# A nanobody against a ComFB family protein

Our target is a late competence development ComFB family protein from unclassified Synechococcales.

Target sequence: MAKRAWINVMELLVAEEIERQLGQLAARKASFFKPEEVMTYALNRLAPLYASSARGLEMQESRARQEFAEPVRVAVRQGIAAVERDPLRHSTPIEIPEDENAQRALRVLQSILQNPSLDWDNLPTAVETALNDASQGKVSWRPRSLGRPGGDFDLSTGRRIRSRS

Starting nanobody, numbered sequentially along the chain: QVQLVESGGGLVQPGGSLRLSCAASRSIGGKYRVGWYRQAPGKERESVASHINDDILLYADSVKGRFTISRDNAKNTVYLQMNSLKPEDTAVYYCTTRFRYSRDESWGQGTQVTVSS

All the structures and binding effects we discuss are inferred by computation rather than observed.

## CDR2 and the target's N-terminal loop

We begin with I52Y in the binder, where the isoleucine rests against target L57. The predicted outcome for binding is a steep decline. No reliable pose emerges, perhaps because the ring is too bulky, so we keep the starting design as the parent sequence.

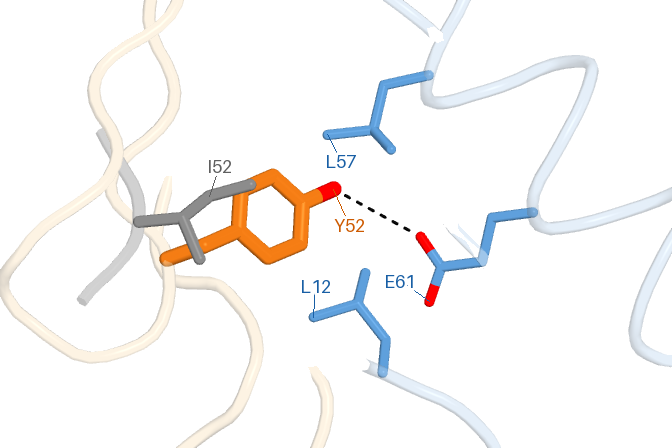
I52Y near target L12, L57 and E61, with the old side chain gray, the new one orange and target residues blue. The close-ups each come from a single predicted structure, whose polar contacts are dashed; the discussion ignores those that don't recur across predictions.

Now take D54W, where the aspartate hydrogen-bonds to the backbone of target K3. Predicted binding goes sharply down. The mutant cannot be placed with confidence, and a small polar residue may simply suit this spot better.

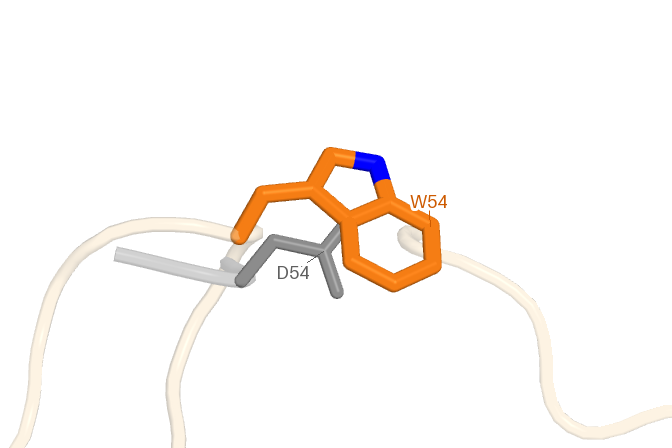
D54W, with no target residue close enough to draw.

Next comes I56W/L58M/Y59N. Binder I56 packs against target R4 and I7, L58 against target A5, W6, S52, S53 and L57, and Y59 pairs its backbone with that of target A54. The model suggests this leaves affinity far lower. Without a dependable pose, we cannot single out a culprit.

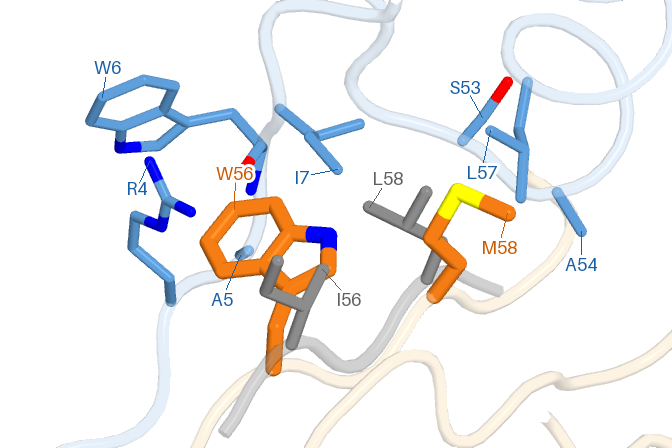
I56W and L58M on the earlier pose, near target R4 to I7, S53, A54 and L57.

L58F changes only that well-surrounded leucine. The computed outcome is a large decline. The pose becomes uncertain, plausibly because a rigid ring does not fit between the target's loop residues and its L57.

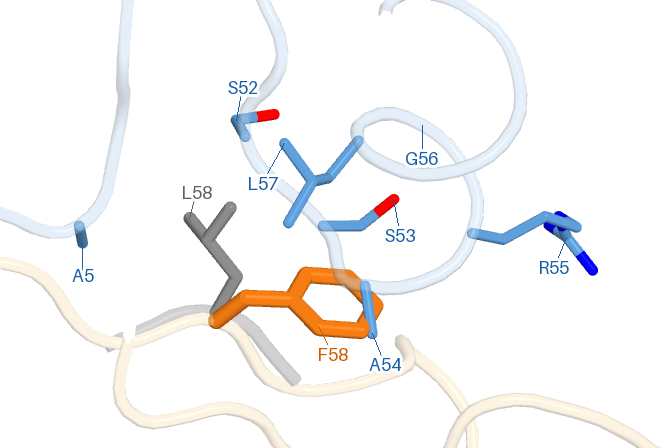
L58F on the earlier pose, beside target A5 and S52 to L57.

Consider N53D/L57F/Y59M. Binder N53 grazes target L12, binder L57 packs on target K3 and pairs backbones with target R4, and Y59 bonds to target A54. Predicted binding falls a long way. We get no trustworthy complex, and any of these replacements could be responsible.

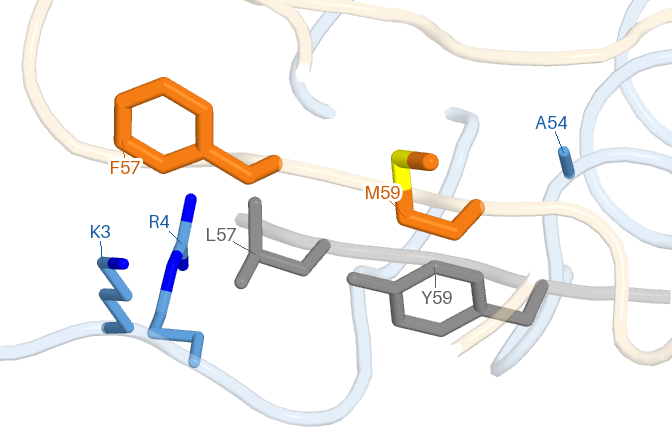
L57F and Y59M near target K3, R4 and A54.

## CDR3, CDR2 and the helical face

L57M/Y101A alters the same binder leucine along with a tyrosine lying on target A15, E16 and E19. The model suggests this leaves affinity higher, and the mutant becomes the parent sequence. M57 packs on target A2, A101 only brushes target E16, and binder R33 comes near the like-charged target R65. These contacts hardly explain the gain, though losing the ring may give CDR3 room to settle.

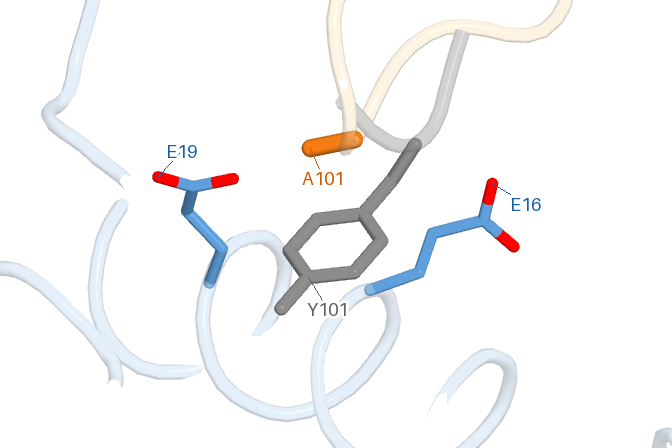
Y101A near target E16 and E19, with the old binder laid onto the new pose.

We turn to Y59R, at the residue whose backbone bonds to target A54. The predicted outcome is a severe decline, with no credible pose. Arginine could make the same backbone bond, so the ring may have a supporting role that the contacts do not reveal.

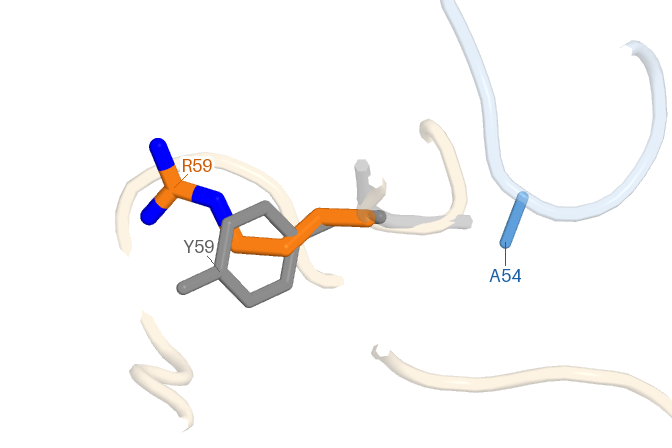
Y59R on the earlier pose, beside target A54.

Next is R100Y, where the arginine currently hydrogen-bonds to target S156. Predicted binding goes up, and we carry this replacement forward. The pose shifts, and Y100 lies across target L12, A15, E16 and E19. Binder K31 and F99 gain packing on target E19 and E16 respectively, I52 trades target L57 for L12, and R33 leaves target R65. A broad ring probably covers this helix well, since even glutamates offer nonpolar stems.

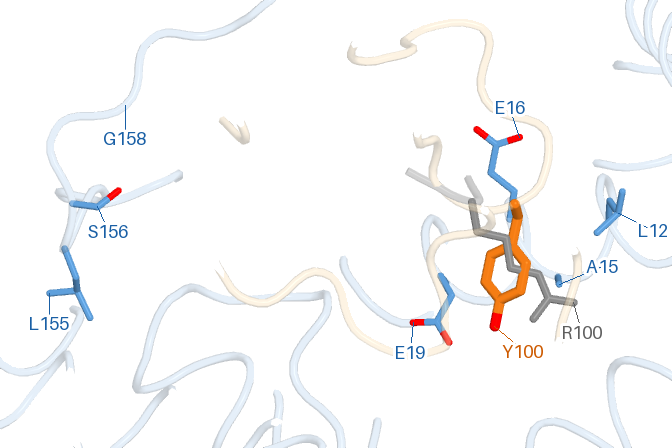
R100Y with target L12, A15, E16, E19, L155, S156 and G158.

L58E replaces a leucine now touching target A5, S52, S53 and L57. The model suggests affinity ends up much lower. No convincing pose remains, likely because burying a carboxylate here is costly.

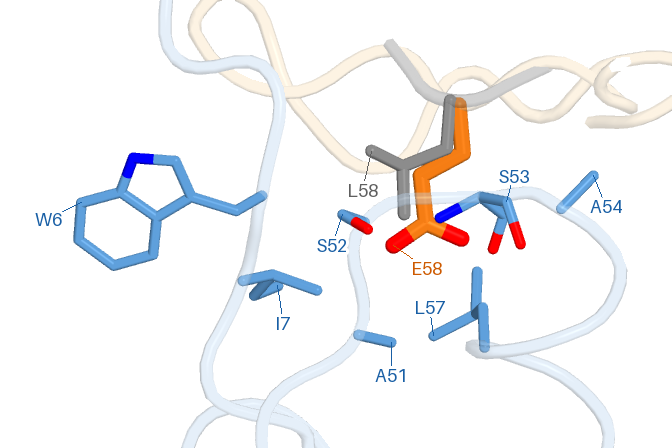
L58E on the earlier pose, among target W6, I7, A51 to A54 and L57.

G30I/L58E combines that replacement with one at a CDR1 glycine that skims target D119. The computed outcome is again a large decline, without a reliable pose. E58 is enough to account for it, so we learn little about I30.

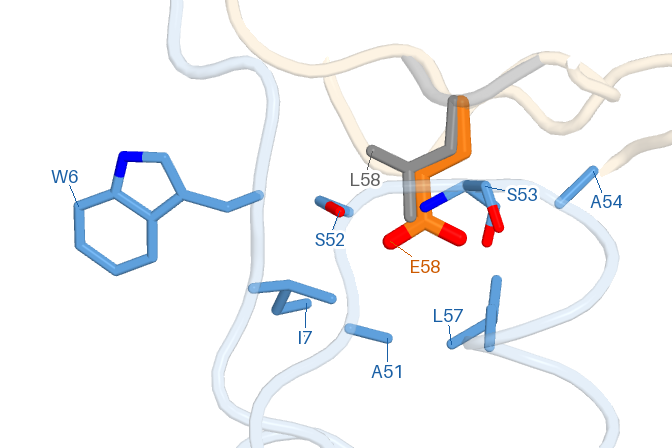
L58E from G30I/L58E on the earlier pose, among target W6, I7, A51 to A54 and L57.

M57L restores the original leucine, where methionine now only grazes target R4 and A5. Predicted binding drops steeply. The pose shifts, the leucine regains its packing on target K3 and backbone bond to R4, and binder S47 meets target E58. The contacts do not explain the loss, but this parent sequence evidently prefers methionine.

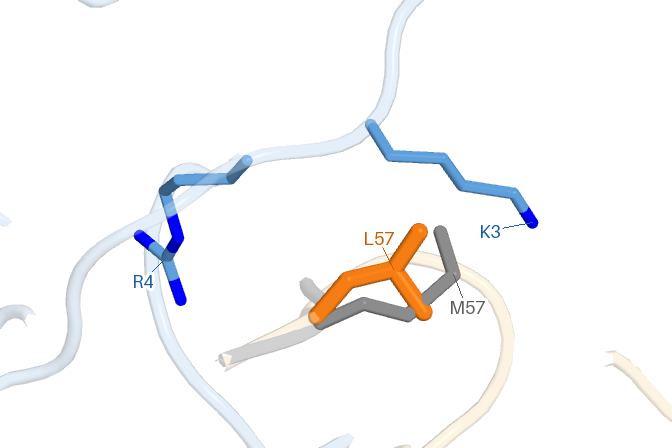
M57L near target K3 and R4, with the old binder laid onto the new pose.

Now S50V/L58I/E105I. Binder S50 scarcely reaches target L57, L58 sits against target A5, S52, S53 and L57, and E105 has no lasting contact. The model suggests affinity is higher than before, and we adopt this as the parent sequence. V50 packs on target L57 and I58 on target A5, W6 and S53, while I105 stays clear. Binder M57 gains a backbone bond to target R4, and S47 loses target A54. The compact aliphatic side chains may share out the surface better, but we cannot credit any one replacement.

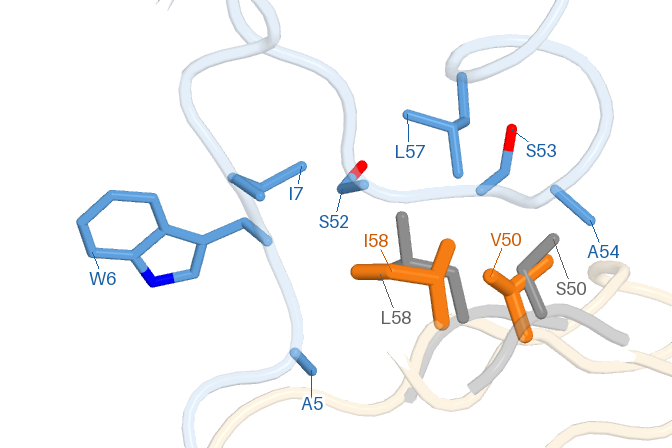
S50V and L58I with target A5 to I7, S52 to A54 and L57.

## CDR1

G30S alters a glycine that has no steady contact in this parent sequence. The predicted outcome is essentially no change, so we keep glycine. Serine does not engage the target either, which probably explains the indifference.

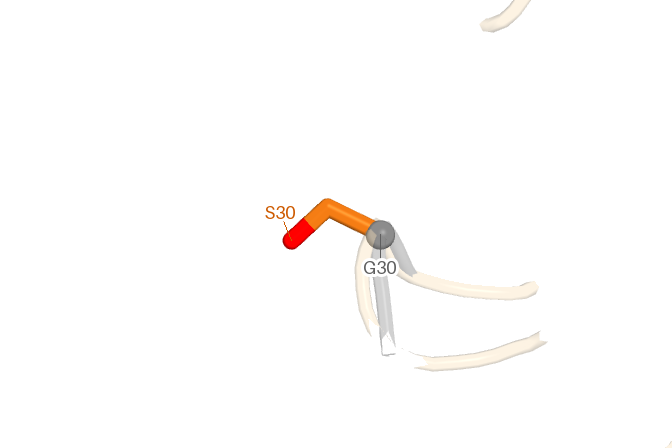
G30S, with no target residue close enough to draw.

## CDR3 on the helices, CDR2 on the loop

Take R98E/Y100Q/A101T. Binder R98 forms a salt bridge with target E61, close to target R65. Y100 covers target L12, A15 and E16, while A101 now packs on target L12 and L13 and hydrogen-bonds through the backbone to target R65. Predicted binding goes far down, and the pose is uncertain. Repulsion from E61, loss of the ring and crowding at 101 could all contribute.

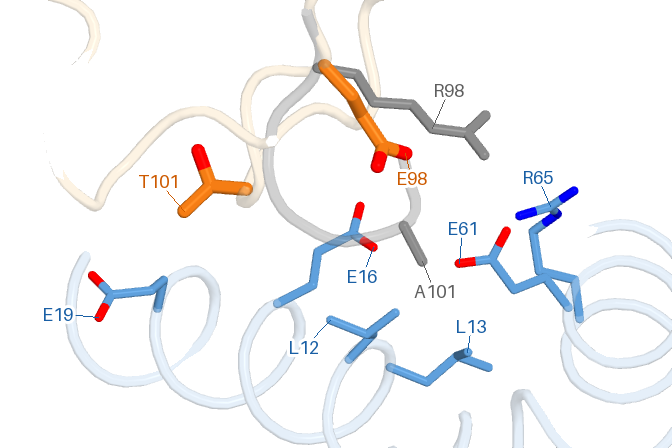
R98E and A101T on the earlier pose, near target L12, L13, E16, E19, E61 and R65.

I56Y changes the isoleucine nestled against target R4 and I7. The model suggests this leaves affinity much lower, with no dependable placement. Together with the earlier mutant containing W56, that hints at too little room for an aromatic ring.

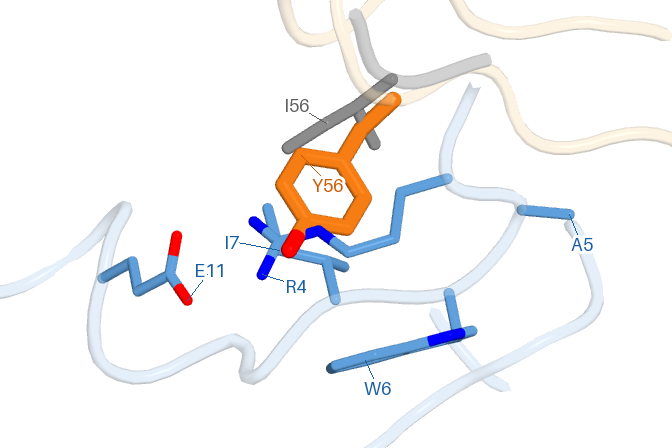
I56Y on the earlier pose, near target R4 to I7 and E11.

D54S/R98G/Y100M replaces the residues that bond to target K3, bridge to target E61 and cover the helix around target A15. The computed outcome is a heavy decline. No pose is convincing, perhaps because several supports go at once.

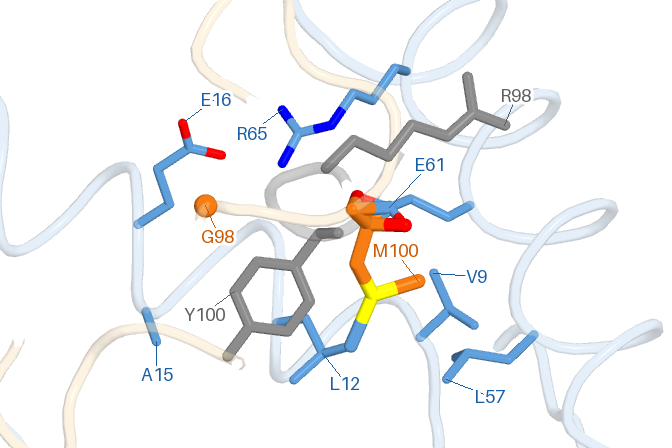
R98G and Y100M near target V9, L12, A15, E16, L57, E61 and R65.

Y100R puts arginine back in place of the ring on target L12, A15 and E16. Predicted binding falls sharply. R100 packs on target E16 and forms a salt bridge with E19, and binder I58 reaches target L57. However, binder K31 and F99 lose their packing on the helix, and R33 again approaches target R65. Broad coverage seems to be worth more here than a salt bridge.

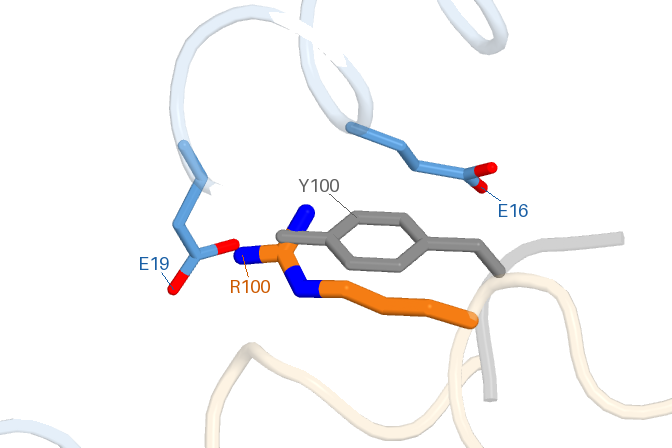
Y100R near target E16 and E19, with the old binder laid onto the new pose.

In D54S/M57L/R98L, the outgoing residues bond to the backbones of target K3 and R4 and bridge to target E61. The model suggests affinity is left far lower. The binder sits differently, S54 and L57 make no steady contact, and L98 just brushes target L12, E16 and R65. Losing these polar links together may unseat it.

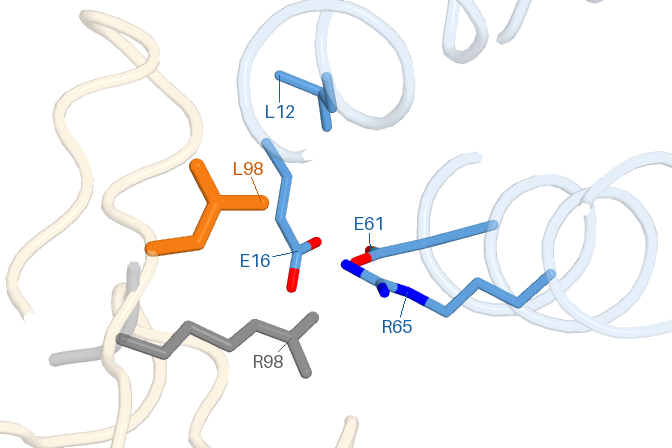
R98L near target L12, E16, E61 and R65.

## What this target wants

Our best design carries S50V/L57M/L58I/R100Y/Y101A/E105I. It has a confidently modelled interface and is predicted to bind far better than the starting nanobody.

Final sequence: QVQLVESGGGLVQPGGSLRLSCAASRSIGGKYRVGWYRQAPGKERESVAVHINDDIMIYADSVKGRFTISRDNAKNTVYLQMNSLKPEDTAVYYCTTRFYASRDISWGQGTQVTVSS

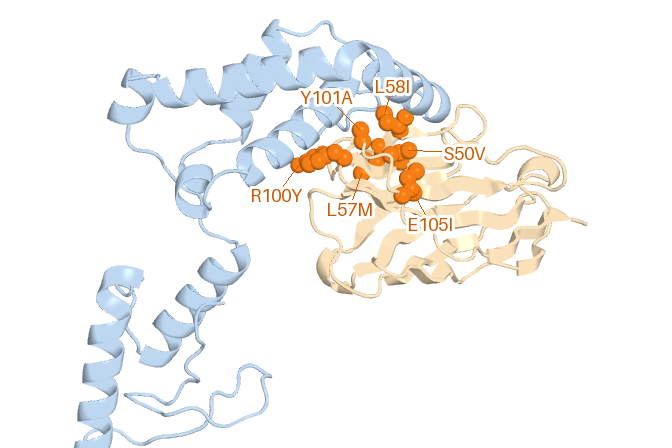
The final complex, with the target pale blue, the binder pale orange and side chains that differ from the start as orange spheres.

The predictions favor a CDR2 that runs along the target's loops. Binder D54, D55, M57 and Y59 hydrogen-bond to the backbones of target K3, R4 and A54, and framework K64 to that of target S52. Moderate aliphatic side chains at binder 50, 52, 56 and 58 cover target W6, I7, L12 and L57. Methionine is preferred to leucine at binder 57, and aspartate at 54 and tyrosine at 59 are worth keeping.

On the helices, the predictions favor tyrosine at binder 100, with F99 beside it and a small residue at 101, although the evidence for alanine comes from combined replacements. Positive charges meet the target's glutamates, with binder R33 and R98 at target E61 and binder K31 at target E19, while framework Y37 hydrogen-bonds to target E58.

They disfavor aromatic rings at binder 52, 54, 56 and 58, glutamate at 58, and arginine at 59 or 100. Every mutant lacking R98 is also predicted to bind much worse, though each carries other replacements too.